Reading a nanobody interface on a phage rare lipoprotein A

The surface this nanobody covers is made mostly of loops, with a little strand alongside. It is rich in lysine and arginine, with a few aspartates and some aromatic and aliphatic side chains among them. The target is rare lipoprotein A from an uncultured Caudovirales phage, possibly just one domain of it.

Target sequence: MKIVKVLVMALLLAGCQSNYLESQTINRTYQGKASWYSSGKKTASGQKFNPNGFSVAHRTLPFGTYVQLTNPQNGNKVTAVVNDRGPFVKSREIDVSRGVARSLGFINKGTERLIIQVYNRPKKKEE

Starting nanobody: QVQLVESGGGLVQAGGSLRLSCAASGAISSLIYMTWFRQAPGKEREFVAAVGLYISRITYLPSVKGRFTISRDNAKNTVYLQMSSLKPEDTAVYYCGGLPRIVTEDEDENFYWGQGTQVTVSS

Structure prediction before any mutation:
């Protein structure tokens, strides 16, 4: 029985938590006002827009960046991907898809101040 | 480089309408959003409206929503701002902005800008 195979099994257990968790660290955490949107056919990254999916718009974060969003009013959390640009009004930090807003519980409120945790992008070439 | 040329500004009485145009040329395939901003004397440049170039997403400054309409003619690489129910507080230089796909954390330096077109709304 090889210790190397046991270490590979331990890495597989870590991988069972998420395809990207082992290679990700939190880059920064802050708060900002969010709103949600459901219109459009494609995002600025060129992807088809799924309003029921889990994506966000941000002014500067690279496309493909993951963010974890927390609604502090109810504790709900969602992980989403940056695939669009905006909002361009400086008072808002991030716009989210309808699916994100639904999971965070602020559809009817329309806007919400969220905790935003930005992850480093996954390292595609290291696997 | 991208070049943006605004037109259609002028003097109009309150309650009137104007249509601004912004023609884009040069490396326009690098752009993902076209925007309108405005700057009144003594004030900072303020966002007005945006439209995604390959998507139908449109956003507005709340104070102009319902009065202004942004639209795009893909064949002409031109974006329009139809302004109606104009008010004296809409008086400003209106700038067309183009946001490229590749951006930096320095948000203020990411846009290409036109020279602007004056809109004056008299009471």
């Amino acid at each position: 029985m090889k210790i190397v195979k046991v270490l590979v099994m331990a890495l597989l257990l870590a991988g069972c938590q998420s395809n990207y968790l082992e290679s990700q660290t939190i880059n920064r955490t802050y708060q900002g006002k969010a709103s949600w949107y459901s219109s459009g056919k494609k995002t600025a990254s060129g992807q088809k827009f799924n309003p029921n999916g889990f994506s966000v718009a941000h002014r500067t974060l690279p496309f493909g960046t993951y963010v974890q969003l927390t609604n502090p009013q109810n504790g709900n959390k969602v992980t989403a991907v940056v695939n669009d640009r905006g909002p361009f009004v400086k008072s808002r930090e991030i716009d989210v898809s309808r699916g994100v807003a639904r999971s965070l519980g602020f559809i009817n409120k329309g806007t919400e101040r969220l905790i935003i945790q930005v992850y480093n992008r996954p390292k595609k070439k290291e696997e | 480089q991208v070049q943006l040329v605004e037109s259609g500004g002028g003097l109009v009485q309150a309650g009137g309408s104007l249509r601004l145009s912004c023609a884009a040329s040069g490396a326009i395939s690098s752009l993902i959003y076209m925007t309108w901003f405005r700057q009144a004397p003594g004030k900072e440049r303020e966002f007005v409206a945006a439209v995604g170039l390959y998507i139908s997403r449109i956003t507005y400054l709340p104070s102009v929503k319902g009065r202004f309409t942004i639209s795009r003619d893909n064949a002409k690489n031109t974006v329009y701002l139809q302004m109606s129910s104009l008010k004296p507080e809409d008086t400003a230089v209106y700038y067309c902005g183009g946001l490229p796909r590749i951006v930096t954390e320095d948000e203020d330096e990411n846009f290409y800008w036109g020279q602007g077109t004056q809109v004056t709304v008299s009471s």

All structures and binding outcomes here are computational predictions rather than measurements, so experiments could tell a different story. Numbering runs sequentially along each chain and follows no antibody scheme. Every swap is in the binder, and each mutant is built on and compared with the best design so far, which I call the reference.

I32V, in CDR1, ranks better and becomes the reference. Isoleucine lies against the target's A44 and R85, while valine, one carbon smaller, keeps only A44. A lost contact doesn't explain a gain, though the shorter side chain may fit more comfortably.

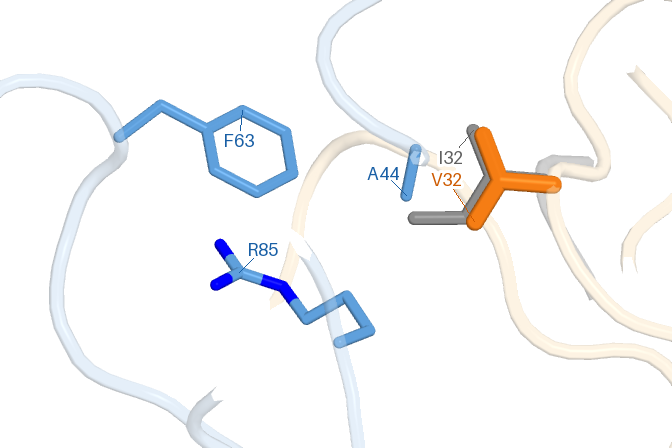
I32V near target A44, F63 and R85, with the old side chain gray, the new one orange and target residues blue. Each close-up shows one of several predicted models, with close polar atoms joined by dashes; the text counts only contacts that most of the models share.

I55R in CDR2 with R101P in CDR3 ranks far worse. In the reference, I55 rests on the target's K42 and T43, and R101 grazes its A44, F63 and R85. The model cannot place the mutant reliably. Proline restricts the backbone and might distort CDR3, but this pair alone can't assign blame.

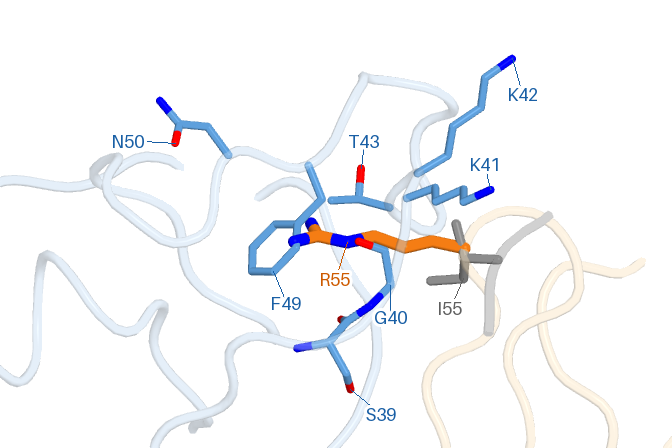
I55R laid onto the earlier pose, near target K41, K42 and T43.

Combining V32G with the CDR2 swap R57S is predicted to be very harmful, and no dependable complex emerges. Glycine removes the side chain that meets the target's A44. R57 has more to lose: it lies against the target's Y37, forms salt bridges with D84 and D95, and hydrogen bonds to the R85 backbone. Serine has neither the reach nor the charge, making it my main suspect.

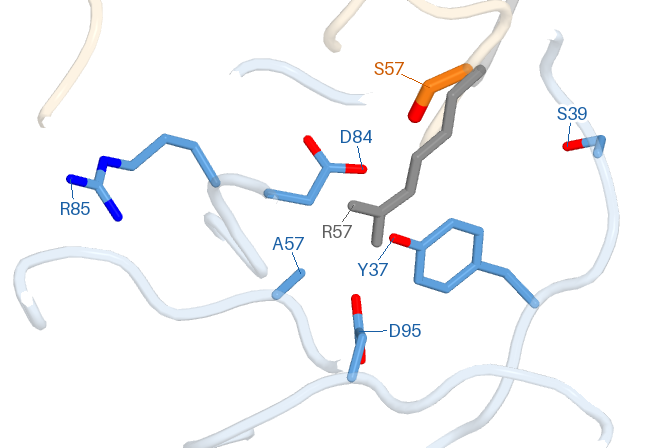
R57S laid onto the earlier pose, near target Y37, D84, R85 and D95.

With D108R in CDR3, predicted affinity is lower. Neither residue makes a steady target contact in this comparison, so the contacts give no direct explanation. D108 does pair with the target's K90 in the starting design, which suggests that a positive charge is unwelcome nearby.

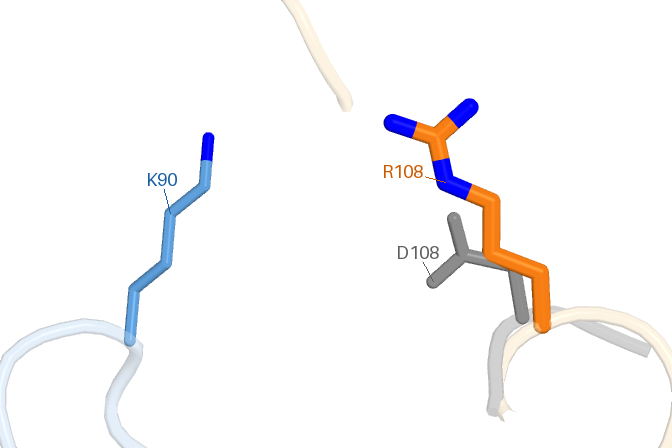
D108R and the target's K90.

The mutant with I55R and the CDR3 swap F111Y is expected to be a much stronger binder, and both swaps carry forward. Position 55 trades its contacts with the target's K42 and T43 for a backbone-to-backbone hydrogen bond with K41. Y111 only brushes the target's F88, where phenylalanine sits firmly. Elsewhere, the binder's Y54 settles against target K42, and its S56 hydrogen bonds to that residue's backbone. The binder's R57 loses its bridge to target D84, and its L99 leaves target F88. CDR2 seems to seat better along the lysine-bearing loop, though neither swap can be credited alone.

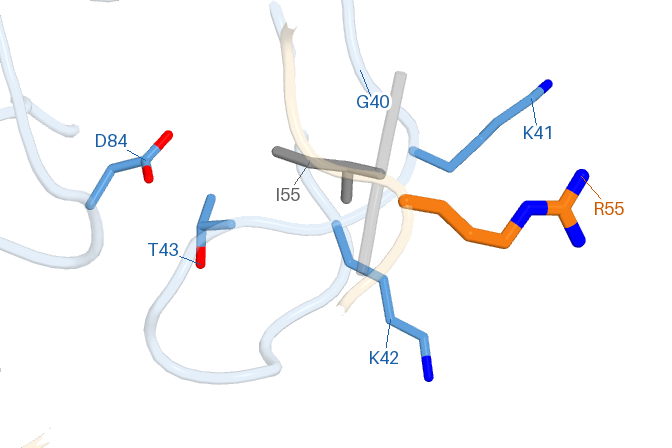
I55R beside the target's G40, K41, K42 and T43.

R57H on its own ranks far worse. Histidine still touches the target's Y37 and finds a hydrogen bond to S39, but gives up the D95 salt bridge and the bond to the R85 backbone. Arginine is preferred even with the target's like-charged R92 close by, presumably because a short, mostly neutral ring can't replace those polar contacts.

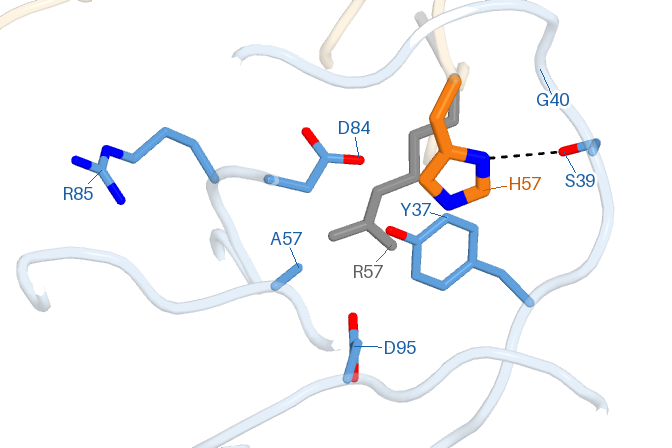
R57H among the target's Y37, S39, R85 and D95.

Next door in CDR2, S56K is expected to hurt badly. Serine's hydrogen bond to the target's K42 backbone gives way to a lysine lying against K42. The binder's T35 gains contact with target F88, but its R57 no longer fits snugly against target D95. A long, positive side chain probably suits this lysine-rich spot poorly.

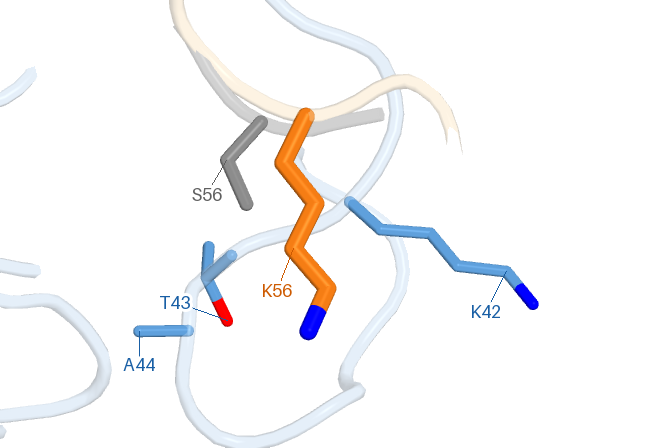
S56K beside the target's K42, T43 and A44.

For R55I with R101P, predicted affinity is much lower. Isoleucine keeps the backbone bond to the target's K41. R101 touches the target's S45 and F63 and hydrogen bonds to the S45 backbone, whereas proline makes a backbone bond to R85 instead. The visible change is at 101, and both mutants with proline there fare badly, but undoing R55 may also contribute.

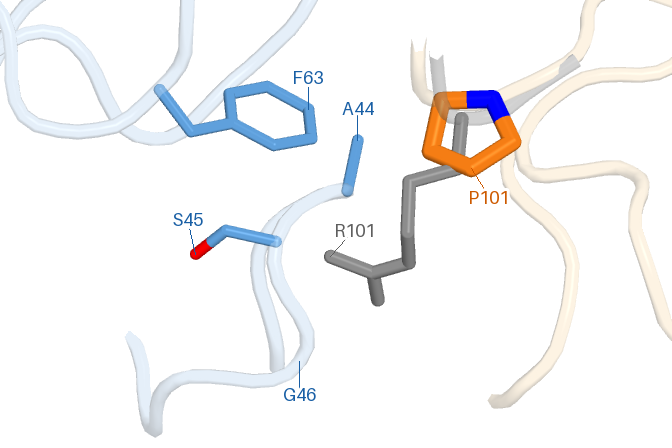
R101P near the target's A44, S45, G46 and F63.

S56G is predicted to be helpful and joins the reference. Glycine drops serine's hydrogen bond and only skims the target's G40 and K42. However, the binder's R55 gains a backbone-to-backbone bond with target K42, and its T35 meets target F88. Taken with the lysine result, this suggests that a small, flexible residue lets the two backbones line up.

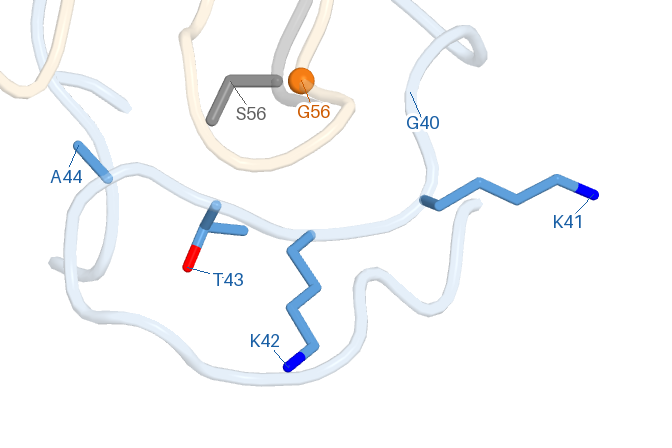
S56G beside the target's G40, K41 and K42.

With the CDR3 pair L99Y and N110Q, the nanobody is expected to be a far weaker binder. L99 rests against the target's R85, and N110 has a glancing contact with its T60. Both replacements are larger, so crowding is plausible, but the mutant's position is too uncertain to check that.

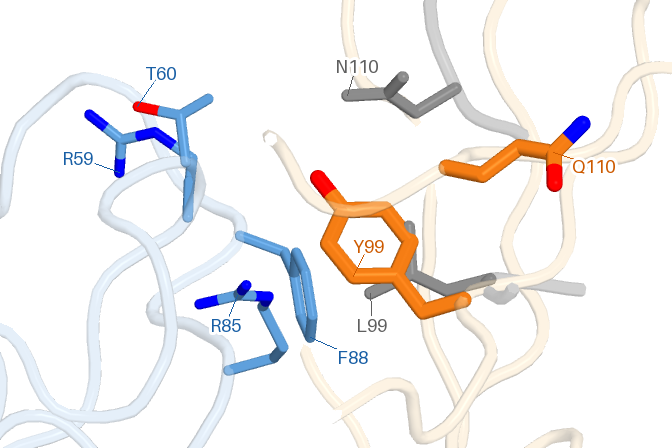
L99Y and N110Q with the target's R59, T60, R85 and F88.

R55Y is predicted to be harmless, ranking about level, so the reference keeps arginine. Both residues lie against the target's K41 and form backbone-to-backbone bonds with K41 and K42. Those bonds don't use the side chain, which may be why the positive charge is dispensable.

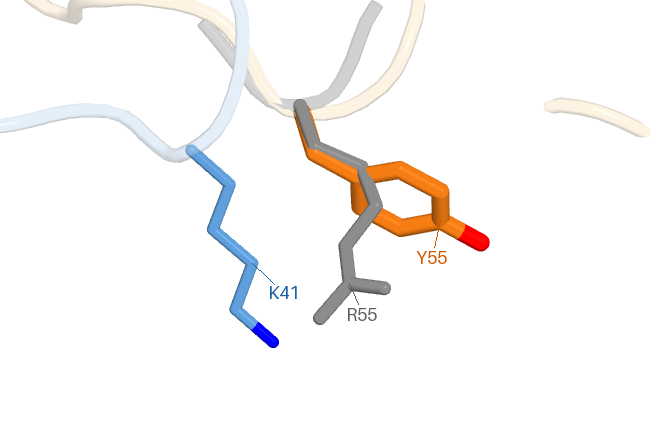
R55Y against the target's K41.

Y33F, in CDR1, ranks worse. The ring keeps its contacts with the target's A44, R85 and F88, but without the hydroxyl it cannot hydrogen bond to D84. This is a clean comparison, and it suggests that the bond is worth having.

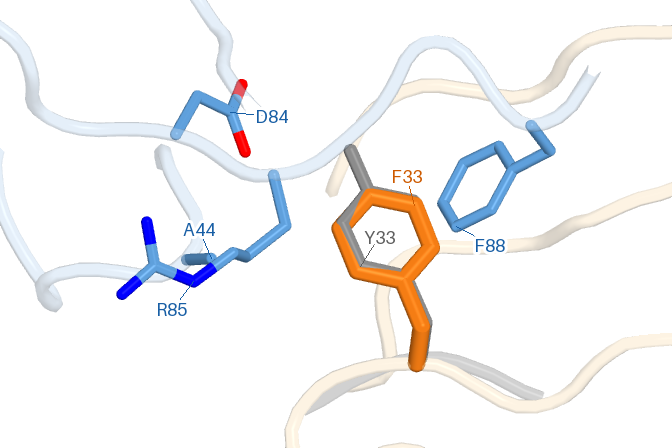
Y33F among the target's A44, D84, R85 and F88.

Making R101N and E107D together in CDR3 lowers predicted affinity sharply. R101's hydrogen bond to the target's A44 backbone disappears, leaving asparagine just grazing F63. E107 lies against the target's R59 and T60 and forms a salt bridge with R59, while aspartate only brushes T60 despite having the same charge. New contacts from the binder's E44 to target K90 (a salt bridge) and its L99 to target F88 don't compensate. Both swaps shorten a side chain, so lost reach at either could be responsible.

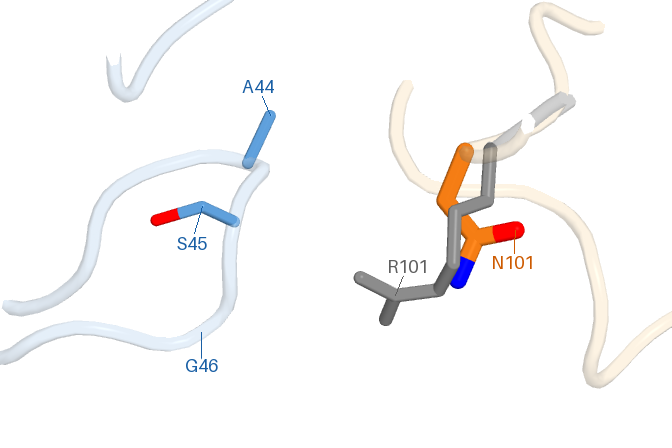
R101N near the target's A44, S45 and G46.

G52S plus R55I, both in CDR2, ranks far worse. Position 52 has no steady target contact as either residue. Isoleucine still touches the target's K41 and keeps the backbone bond to K42, but loses the one to K41. Its branched side chain might disturb the pairing, or the loop may need glycine's flexibility at 52. The two effects can't be separated here.

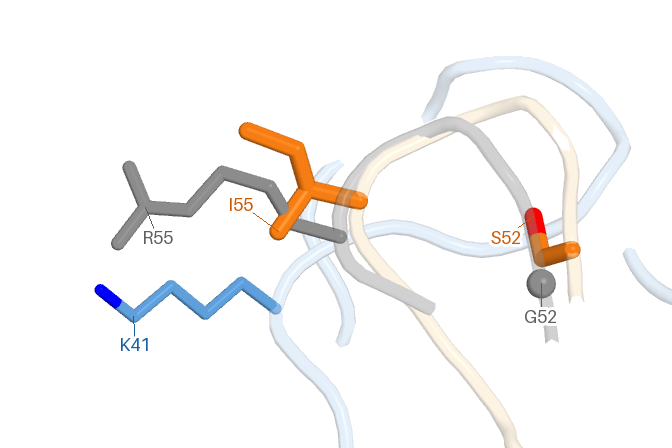
R55I and G52S with the target's K41.

R57W with N110T is expected to hurt severely, and the model finds no convincing placement. Tryptophan is bulky and uncharged, so it cannot reproduce arginine's salt bridge with the target's D95. N110 has only its faint contact with target T60 at stake, so I suspect position 57, in line with the histidine result.

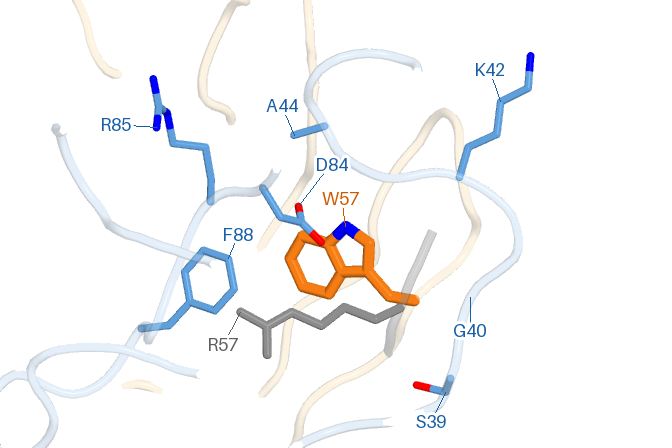
R57W laid onto the earlier pose, near target S39, D84, R85 and F88.

A50F in CDR2 with D108R gives a much lower predicted affinity and an unresolved binding position. A50 already touches the target's F88, so there may be no room for another ring. In this reference D108 forms a salt bridge with the target's K90, which arginine would be expected to repel. D108R is unfavorable alone, leaving the cost of A50F unknown.

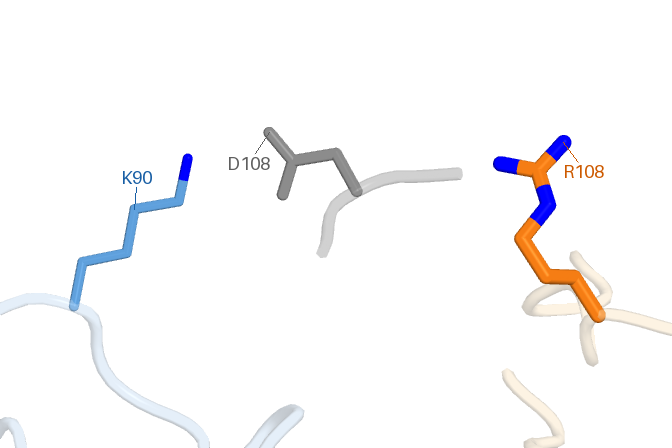
D108R laid onto the earlier pose, near the target's K90.

Pairing R57F with Y111E is predicted to be strongly harmful, with no trustworthy complex to inspect. Phenylalanine might still meet the target's Y37, but it cannot supply arginine's bonds to D95 and the R85 backbone. Glutamate also puts a charge where Y111 lightly touches the target's hydrophobic F88. Either could matter.

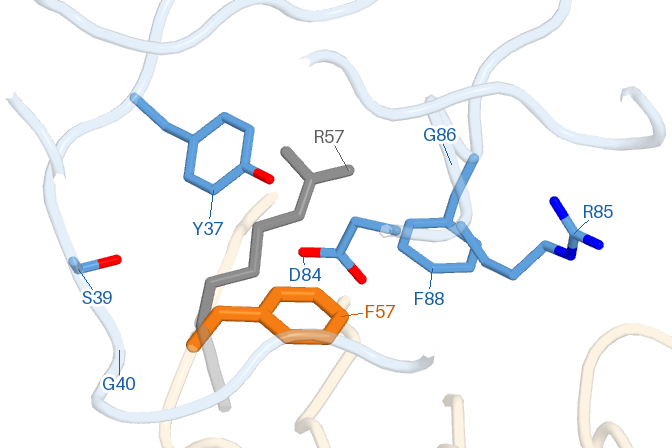
R57F laid onto the earlier pose, near target Y37, D84, R85 and F88.

L99Y with E107T ranks far worse, and its placement is uncertain too. Tyrosine adds bulk where leucine meets the target's R85, and threonine lacks the charge for E107's salt bridge with target R59. Both positions also feature in other poorly ranked pairs, but neither is ever changed alone.

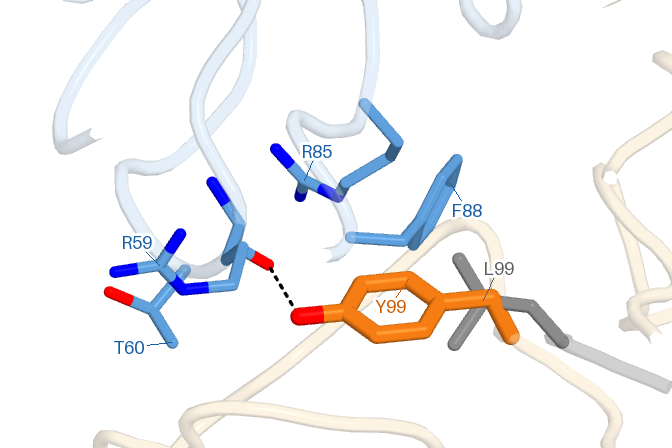
L99Y near the target's R59, T60, R85 and F88.

The best design overall is the reference carrying I32V, I55R, S56G and F111Y. It ranks far better than the start, and its interface is predicted with confidence.

Final nanobody: QVQLVESGGGLVQAGGSLRLSCAASGAISSLVYMTWFRQAPGKEREFVAAVGLYRGRITYLPSVKGRFTISRDNAKNTVYLQMSSLKPEDTAVYYCGGLPRIVTEDEDENYYWGQGTQVTVSS

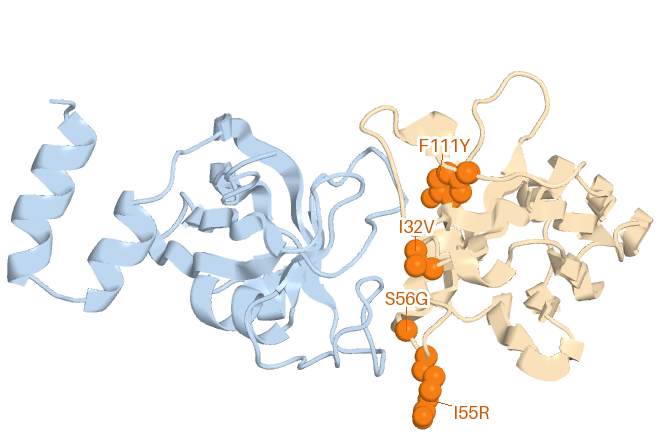
The final complex, with the target pale blue, the binder pale orange and side chains that differ from the start as orange spheres.

So what does this target want? The predictions favor arginine at binder position 57, reaching past the target's Y37 to pair with D95 and bond to the R85 backbone. Every mutant that replaces it ranks far worse, though only histidine is tested alone. The predictions also favor tyrosine at 33, with its ring against the target's A44, R85 and F88 and its hydroxyl on D84. The binder's T35, F47 and A50 surround target F88 as well, and valine is preferred to isoleucine at 32.

Along the target's K41 and K42, the predictions favor backbone pairing, with glycine at binder position 56, arginine or tyrosine at 55, and Y54 alongside. In CDR3 they favor acidic residues facing the target's positive charges, E107 toward R59 and D108 toward K90. L99 against target R85 and a long R101 reaching the target's A44 backbone look worth keeping, as does Y111, although the evidence for these and for E107 comes from paired swaps.

The clearest things to avoid in the binder, by these predictions, are replacing R57, removing the Y33 hydroxyl, and placing lysine at 56 or arginine at 108. Proline at 101, isoleucine at 55, shorter residues at 101 or 107, and bulky rings at 50 or 99 are suspect on less direct evidence.